The target is a bacterial DUF2958 domain-containing protein: MKLLSDEQAEKLPPLYATENIATKDKIVKIKFFTPDSNWTWYAVEYDKNEKIFFGFVNGHYPEWGYFSLEELEQIKGPLGLHIERDIHFKEQPFGQIKELQ

The starting nanobody, numbered sequentially along its chain, is: EVQLVESGGGLVQPGGSLTLSCAASGFTISNYGFAWYRQAPGKKRELVAGIYSSGSLIYMDSVKGRFTISRDNAKNSVYLQMNSLRAEDTAVYYCATEVEYTSRGEDIIGVEILWGQGTLVTVSS

The predicted pose of the binder on its target:
């Protein structure tokens, strides 16, 4: 299964498109996660030419920043599992994501 | 800065026991996946034991019943208890988890496997 479909890529706004939207109100469109560890990525914006997301990364340091689709596709976790897209995640405002509260 | 440091390796006779430790610094190990790997001279690095973020455990067949992986969140450490050691267990042992990094000042948050430097276990009669 592709980590990011072409359809999903088209639905993400380009980088900087949400810069004037409050953090809690930014719409998270896609969630990625490590099935063998405890990292999650919440994508808000995407540049399809550079294959770079802007969003929230909850790993060793919870932070907003940019992350690479190509890196996510290549990485295997400590027990050998690839990163997955959460197919049950429904797009929602960042401030309403229950698992982050 | 995030680090993993293995310790507890050494020379031991067949049938003996060792406890390996993996001390993490720069992050809290709770709910993270961790694995012990080993690499003997001239061989590929192989998974020995792992603990998933869920707490589920996995072991390679040749160490089941002899090795036990565990974690101690209060000490921020992961352990490998090795019993009934055999000559074929001789290897450098590494612990592994994922680590976040920011590449080259562009604020791109990357992920890669964090490895310790390894600790040598020699099982010799």
């Amino acid at each position: 299964m592709k980590l990011l479909s072409d359809e999903q890529a088209e639905k993400l706004p380009p980088l900087y498109a949400t810069e004037n939207i409050a953090t809690k109100d930014k719409i998270v469109k896609i969630k990625f996660f490590t099935p063998d560890s405890n990292w999650t990525w919440y994508a808000v914006e995407y540049d399809k030419n550079e294959k770079i997301f802007f969003g929230f990364v909850n790993g060793h340091y919870p932070e907003w920043g940019y992350f690479s689709l190509e890196e996510l596709e290549q990485i295997k976790g400590p027990l050998g599992l690839h990163i997955e897209r959460d197919i049950h995640f429904k797009e929602q405002p960042f401030g309403q994501i229950k698992e982050l509260q | 800065e995030v680090q993993l440091v293995e310790s507890g390796g050494g020379l031991v006779q067949p049938g003996g026991s060792l406890t390996l430790s993996c001390a993490a610094s720069g992050f809290t190990i709770s709910n993270y996946g961790f694995a012990w790997y080993r690499q003997a001279p001239g061989k590929k690095r192989e998974l020995v034991a792992g603990i998933y973020s869920s707490g589920s455990l996995i072991y390679m067949d040749s160490v089941k019943g002899r090795f036990t992986i565990s974690r101690d969140n209060a000490k921020n450490s992961v352990y490998l208890q090795m019993n009934s050691l055999r000559a074929e267990d001789t290897a450098v042992y590494y612990c592994a988890t994922e680590v976040e990094y920011t590449s080259r000042g562009e604020d791109i948050i990357g992920v890669e496997i964090l490895w310790g430097q390894g600790t040598l276990v020699t099982v010799s009669s």

The structures here are computed, so read every effect on binding as a prediction rather than a measurement.

The first step makes E100P and V111G together in CDR3, and computed binding goes down. In the parent sequence, Glu100 lies against the target's Trp39 and Tyr61, close to the like charge of Glu63, while Val111 sits among target Trp39, Trp41 and Ile75. Glycine leaves no side chain to cover that hydrophobic patch, and proline restricts the backbone. The variant has no reliable pose and either substitution could be responsible, so the starting design remains the parent sequence.

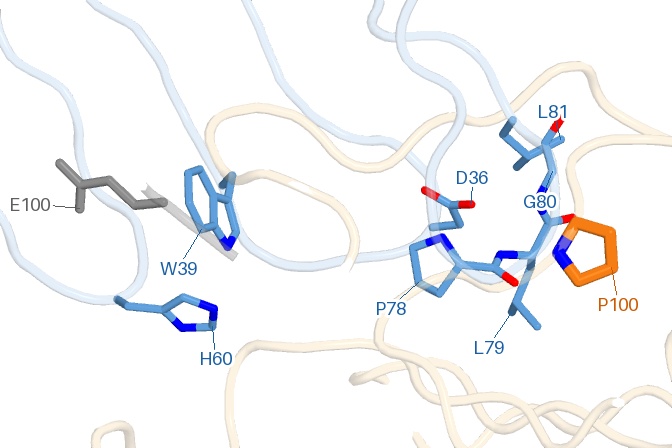
E100P overlaid on the parent pose near target Trp39, His60 and Pro78, with the old side chain gray, the new one orange and target residues blue. These views use one predicted model apiece and draw its polar contacts as dashes; some don't hold up in repeat predictions, and the text doesn't count them.

F34L, in CDR1, is predicted to diminish binding. Phe34 only grazes target Pro78 and Leu79, and the leucine variant cannot be placed with confidence, so direct contacts explain little. The ring may instead support the nanobody's own structure beneath the loop.

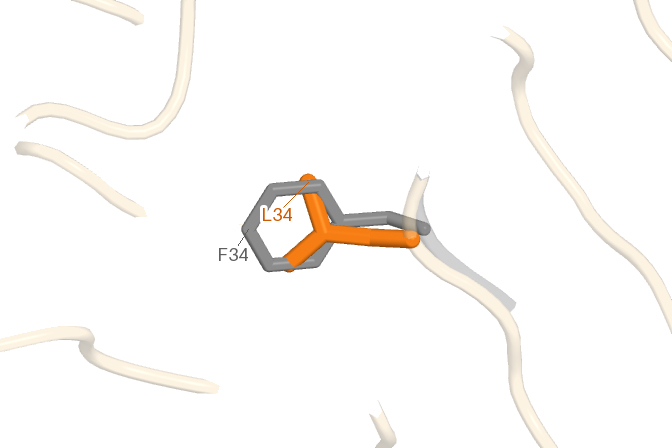
F34L in close-up, with no target residue near enough to be drawn.

With V99I in CDR3, the modelled interaction gets weaker. Val99 rests against target His60, and isoleucine keeps the same branched, nonpolar character while adding a carbon. Space may be tight here, though there is no dependable pose to check that against.

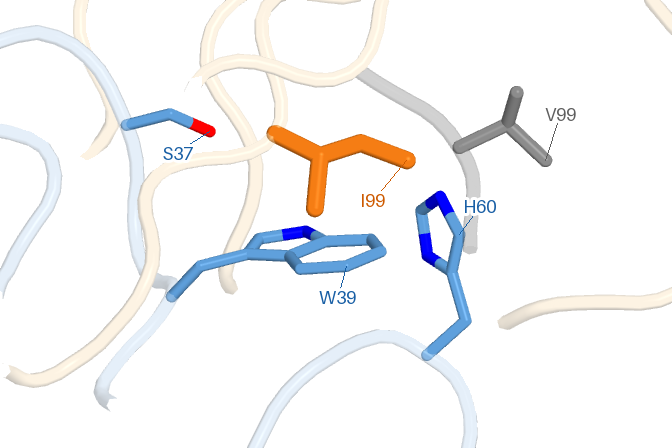
V99I overlaid on the parent pose, beside target Ser37, Trp39 and His60.

Next, G33F in CDR1 is paired with G50K in CDR2, and predicted binding is weaker. The backbone of Gly33 hydrogen-bonds to target Ser37, and Gly50 just brushes target Leu79. The substitutions put large side chains where there were none, including a charge near a hydrophobic residue. Crowding is plausible at either site, but the variant's placement is uncertain and the effects cannot be separated.

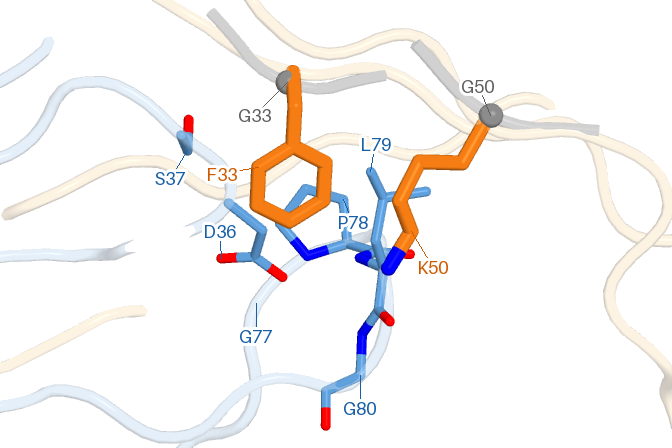
G33F and G50K on the parent pose, with target Asp36, Ser37, Pro78 and Leu79.

Computed binding goes down with V111K. The valine it replaces contacts target Trp39, Trp41 and Ile75, and no convincing complex emerges with lysine. A likely reason is that its charged tip would have to shed water to enter this nonpolar patch. The parent sequence is still the starting design.

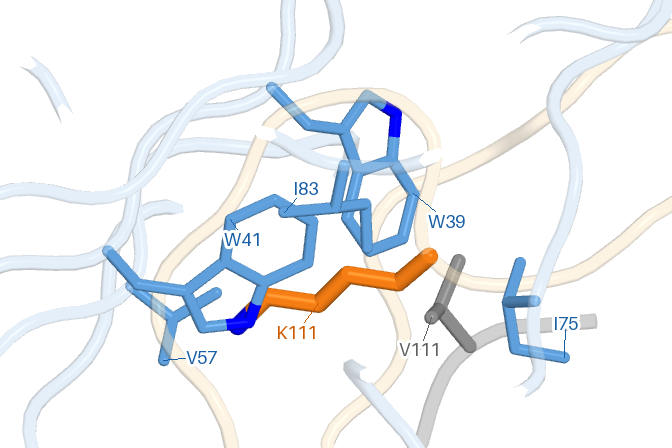
V111K on the parent pose, among target Trp39, Trp41, Val57 and Ile75.

Y32N, in CDR1, is predicted to boost binding. Tyr32 lies against target Asn38, Trp39 and His60 and hydrogen-bonds to the backbone of Gly59, whereas Asn32 only skims Ser37, Asn38 and His60.

The benefit seems to come from the surrounding binder residues. Asn31 gains a hydrogen bond to target Asn38, and Glu98 gains one to target Trp39. Glu98 also gives up its packing against the target's Thr34 and Pro78 and is no longer close to the negative charge of Asp36. The smaller side chain may let these polar groups settle more comfortably. Y32N is carried forward into the parent sequence.

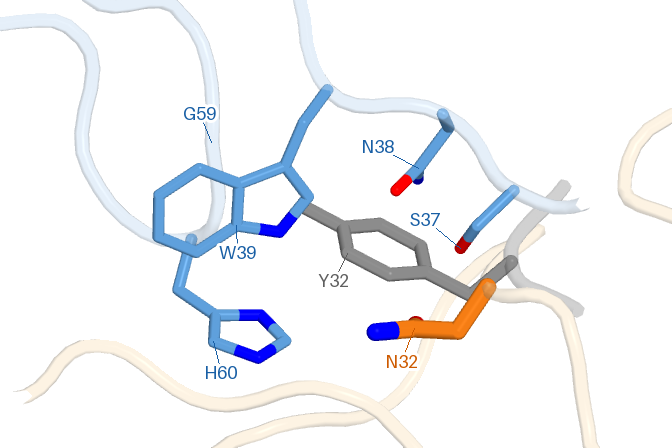
Y32N with target Ser37, Asn38, Trp39, Gly59 and His60.

On that background, G33L makes the modelled interaction much weaker. Gly33 still has its backbone hydrogen bond to target Ser37 in the parent sequence, while the leucine variant has no trustworthy pose. Because this substitution comes alone, it shows that position 33 is sensitive in its own right, probably because the backbone approaches the target too closely to accommodate a bulky side chain.

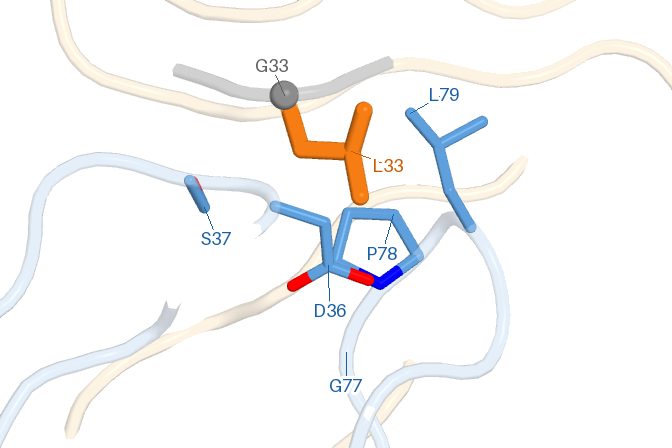
G33L overlaid on the parent pose, near target Asp36, Ser37, Pro78 and Leu79.

The following step is I109S in CDR3, and computed binding goes down sharply. Ile109 covers Val57, Glu63 and Gly65 on the target's strands and forms a backbone-to-backbone hydrogen bond with Tyr66. Serine could in principle keep that bond, yet the variant cannot be positioned reliably. This suggests that the backbone pairing needs nonpolar packing alongside it.

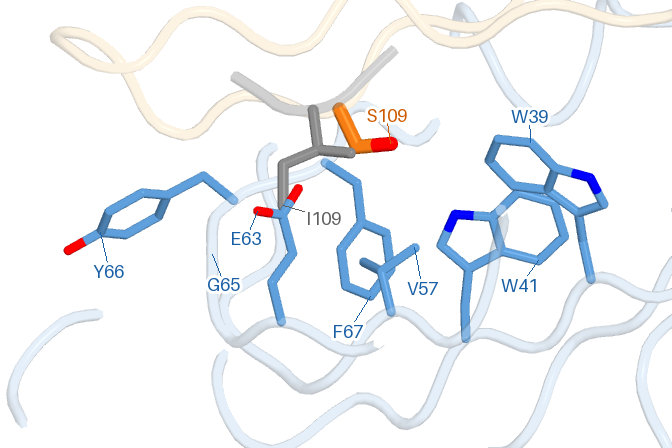
I109S with target Val57, Glu63, Gly65 and Tyr66.

Predicted binding is also far weaker with E112W. Glu112, in CDR3, makes only a glancing contact with target Ile75, and the variant gives no clear binding geometry, so the contacts do not account for a loss this large. A bulky indole might disturb the shape of the loop.

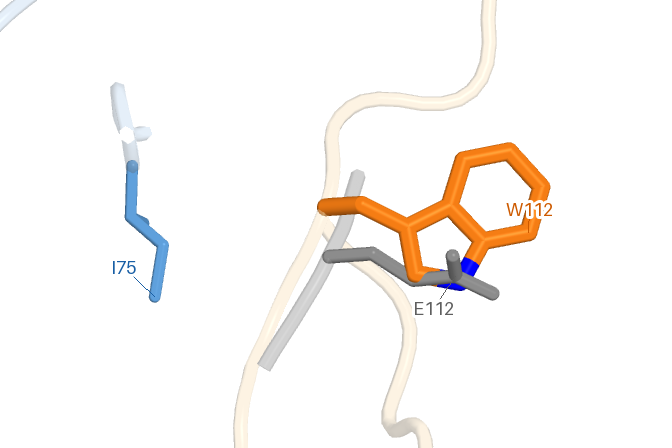
E112W beside target Ile75.

G110K is predicted to diminish binding greatly. Gly110 lightly touches target Trp39 and Glu71, and it links the binder's well-packed Ile109 and Val111. Although a lysine near Glu71 looks attractive by charge, no credible pose results. The loop may need glycine's small size or backbone freedom to seat both neighbours.

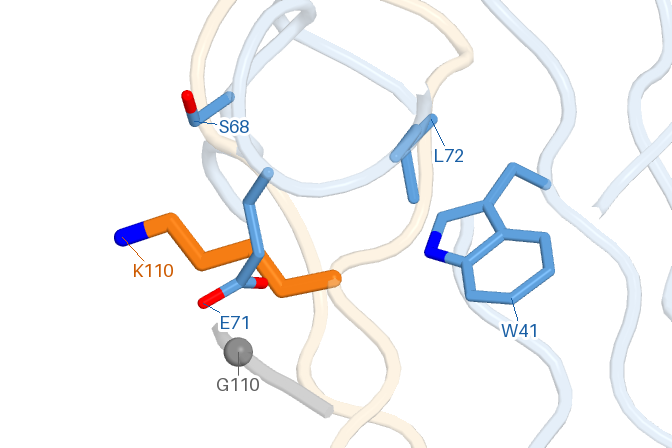
G110K on the parent pose, near target Trp41, Ser68, Glu71 and Leu72.

With I109T, the modelled interaction gets much weaker. Threonine shares isoleucine's beta branching, but it is shorter and brings a hydroxyl to the spot over target Val57, Glu63 and Gly65. As with serine, the bound arrangement is uncertain. Branching alone is apparently no substitute for isoleucine's nonpolar surface.

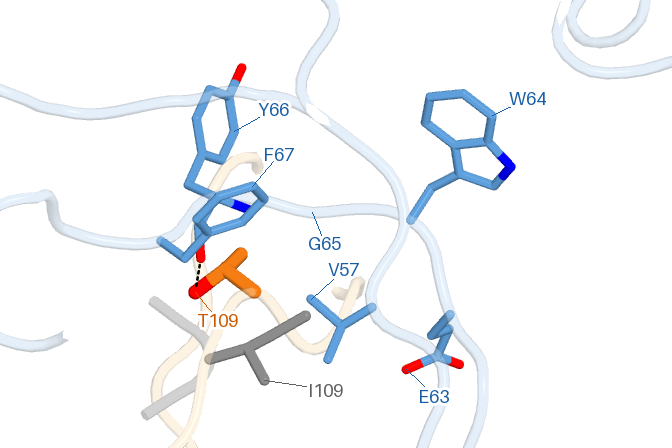
I109T with target Val57, Glu63, Trp64, Gly65, Tyr66 and Phe67.

F34M sends computed binding a long way down. Methionine is hydrophobic but flexible, and like leucine it yields no reliable complex. The marginal contact between Phe34 and the target does not explain this, although both results fit a structural role for the aromatic ring. The parent sequence continues to carry only Y32N.

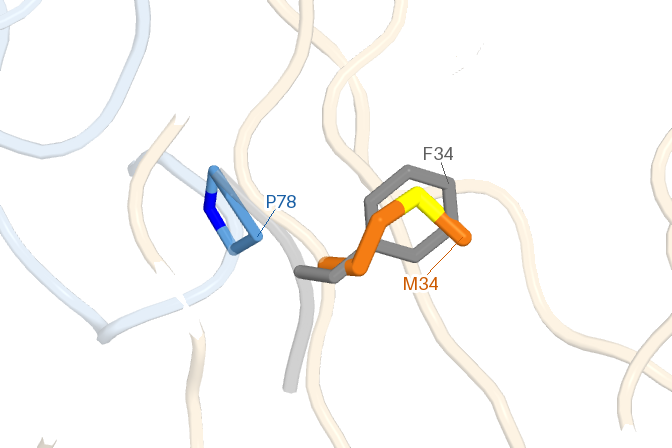
F34M overlaid on the parent pose, next to target Pro78.

With V111L, the modelled interaction gets stronger. Leu111 contacts the same target residues as valine did, Trp39, Trp41 and Ile75, although the backbone hydrogen bond from this position to target Glu71 is lost. The binder's Val99 also eases away from target His60, and its Ile113 from target Lys76.

No new partner appears, so the explanation is an inference: leucine's extra reach may fill the hydrophobic patch better. That would agree with the weaker predictions for lysine and for the pair containing glycine here. V111L joins Y32N in the parent sequence.

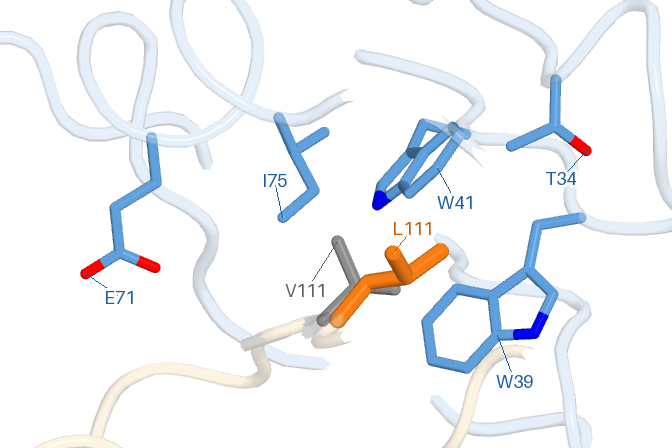
V111L among target Thr34, Trp39, Trp41, Glu71 and Ile75.

Combining G33N in CDR1 with I58V in CDR2 leaves predicted binding far weaker. Asn33 hydrogen-bonds to target Ser37 in place of the glycine's backbone bond, and Val58 loses the faint contact that isoleucine had with target Leu79. Nearby, the binder's Ser53 loses both its packing and its hydrogen bond with target Ser37, and its Phe27 comes off target His60.

New hydrogen bonds do form, from Ser53 and the Asn31 backbone to target Asn38 and from framework Tyr37 to the backbone of target Gly80, but they evidently do not compensate. G33L makes position 33 the likelier cause, though I58V is not tested alone. Neither is kept.

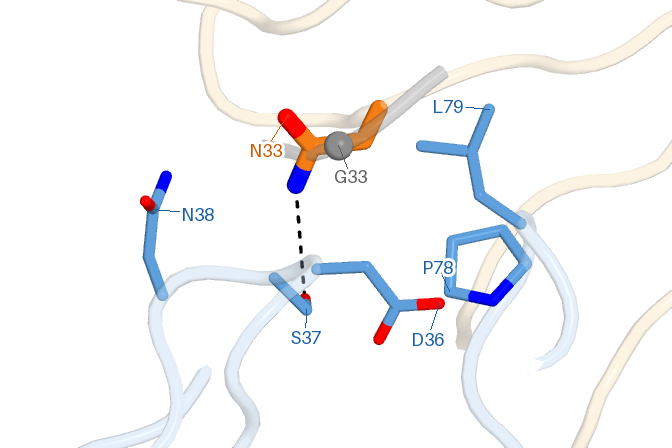
G33N with target Asp36, Ser37, Asn38, Pro78 and Leu79.

Computed binding goes up with T102R in CDR3. Thr102 has no consistent contact with the target, whereas the long, positive Arg102 forms a salt bridge with target Glu63. More of the loop engages too: Ser103 hydrogen-bonds to target Glu71, Arg104 forms a salt bridge with target Glu50, and Ile108 settles against target Ser68. The added charge suits this acidic surface and may help hold the loop against it. T102R is carried forward.

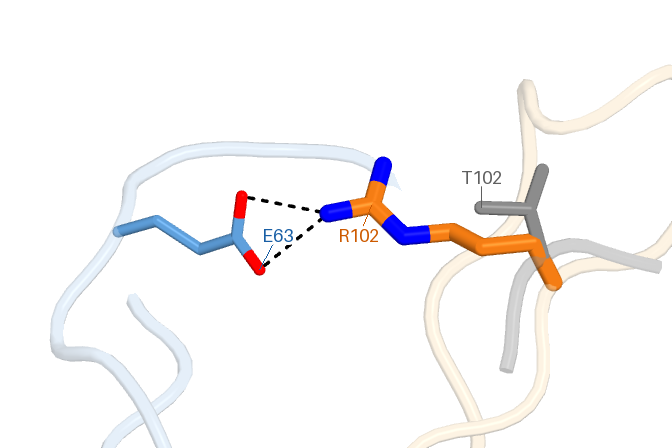
T102R beside target Glu63.

E98D and E100P, made together in CDR3, are predicted to boost binding. Glu98 hydrogen-bonds to target Ser37 and Trp39 and, through its backbone, to His60. The shorter Asp98 keeps these bonds and adds another to His60, while giving up packing against Trp39. Pro100 trades the glutamate's contact with target Trp39 for one with His60, and it removes a negative charge from beside target Glu63.

Better hydrogen bonding, less repulsion and a stiffer loop could all contribute, and neither substitution can be credited alone. Proline is at least tolerated in this setting, which casts suspicion on V111G in the first step, although the background differs. Both substitutions enter the parent sequence.

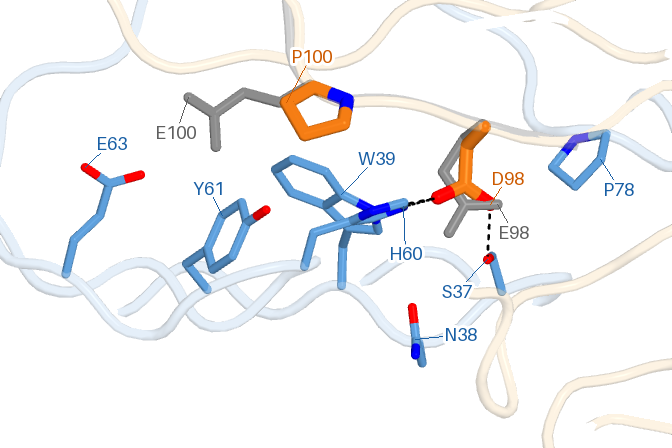
E98D and E100P with target Ser37, Trp39, His60, Tyr61 and Glu63.

When G33M in CDR1 is paired with A96F at the base of CDR3, the modelled interaction gets far weaker. Gly33 provides the backbone hydrogen bond to target Ser37, and Ala96 only just reaches target Pro78. Both substitutions add considerable bulk, and the variant has no dependable pose. The result matches the other replacements of Gly33, but Phe96 may add crowding of its own.

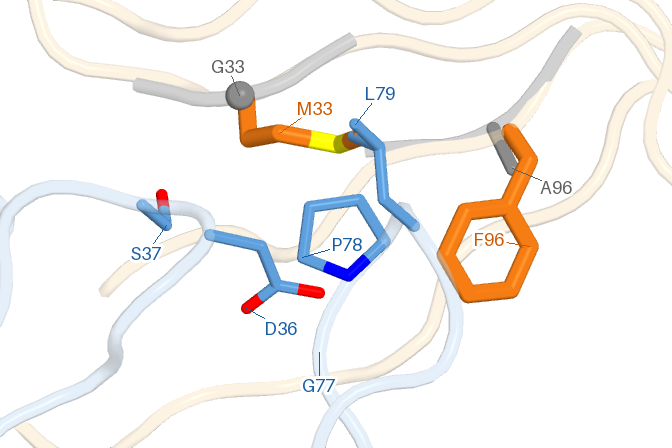
G33M and A96F on the parent pose, near target Asp36, Ser37, Gly77, Pro78 and Leu79.

V99D together with I109F brings computed binding down steeply. In the parent sequence, Val99 is in light contact with target Trp39 and His60, and Ile109 retains its packing over target Val57, Glu63 and Gly65 and its backbone bond to Tyr66. Asp99 would place another negative charge beside the binder's Asp98, while Phe109 may be too large or too flat for the isoleucine's site. With no reliable model of the pair, either remains possible, and neither substitution is kept.

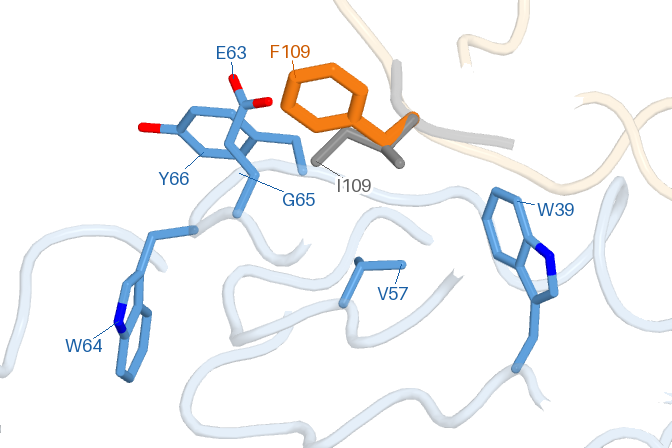
I109F with target Trp39, Val57, Glu63, Gly65 and Tyr66.

The best design of the series carries Y32N, E98D, E100P, T102R and V111L. Its predicted binding is far stronger than that of the start, and its interface is modelled with confidence.

Its sequence is: EVQLVESGGGLVQPGGSLTLSCAASGFTISNNGFAWYRQAPGKKRELVAGIYSSGSLIYMDSVKGRFTISRDNAKNSVYLQMNSLRAEDTAVYYCATDVPYRSRGEDIIGLEILWGQGTLVTVSS

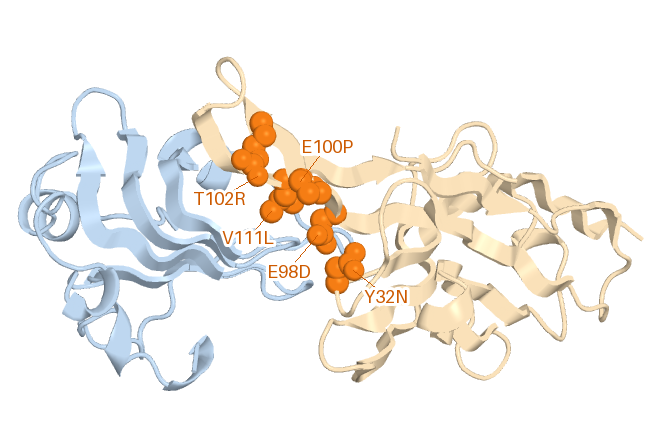
The whole final complex, with the target pale blue, the binder pale orange and the side chains that differ from the start shown as orange spheres.

Against this target, the predictions favor a CDR3 that lays well-fitted aliphatic side chains over the strands and the neighbouring tryptophans. Isoleucine suits position 109, where it covers target Val57, Glu63 and Gly65 and pairs its backbone with Tyr66. Leucine is preferred to valine at 111, against target Trp39, Trp41 and Ile75. On either side, Ile108 contacts the target's Ile52 and Tyr66 through Ser68, and Ile113 contacts its Gly77 and Pro78. The acidic surface nearby favors positive and polar partners, with Arg102, Ser103 and Arg104 meeting target Glu63, Glu71 and Glu50, respectively.

Around the target's loop residues Ser37, Asn38, Trp39 and His60, the models favor compact side chains. The binder's Asn31, Ser53, Asp98 and Gly33 backbone supply the hydrogen bonds, asparagine is preferred to tyrosine at 32, and Asp98 with Pro100 is preferred to glutamates at both positions. Its Ala35, Tyr37 and Tyr52 complete the interface at target Pro78 and Leu79.

The predictions argue against adding a side chain at Gly33, putting a small polar residue at 109, placing lysine at 110 or 111, or enlarging Val99 to isoleucine. They also favor keeping Phe34, Gly110 and Glu112, since even with so little target contact, every replacement tried at those positions weakens computed binding.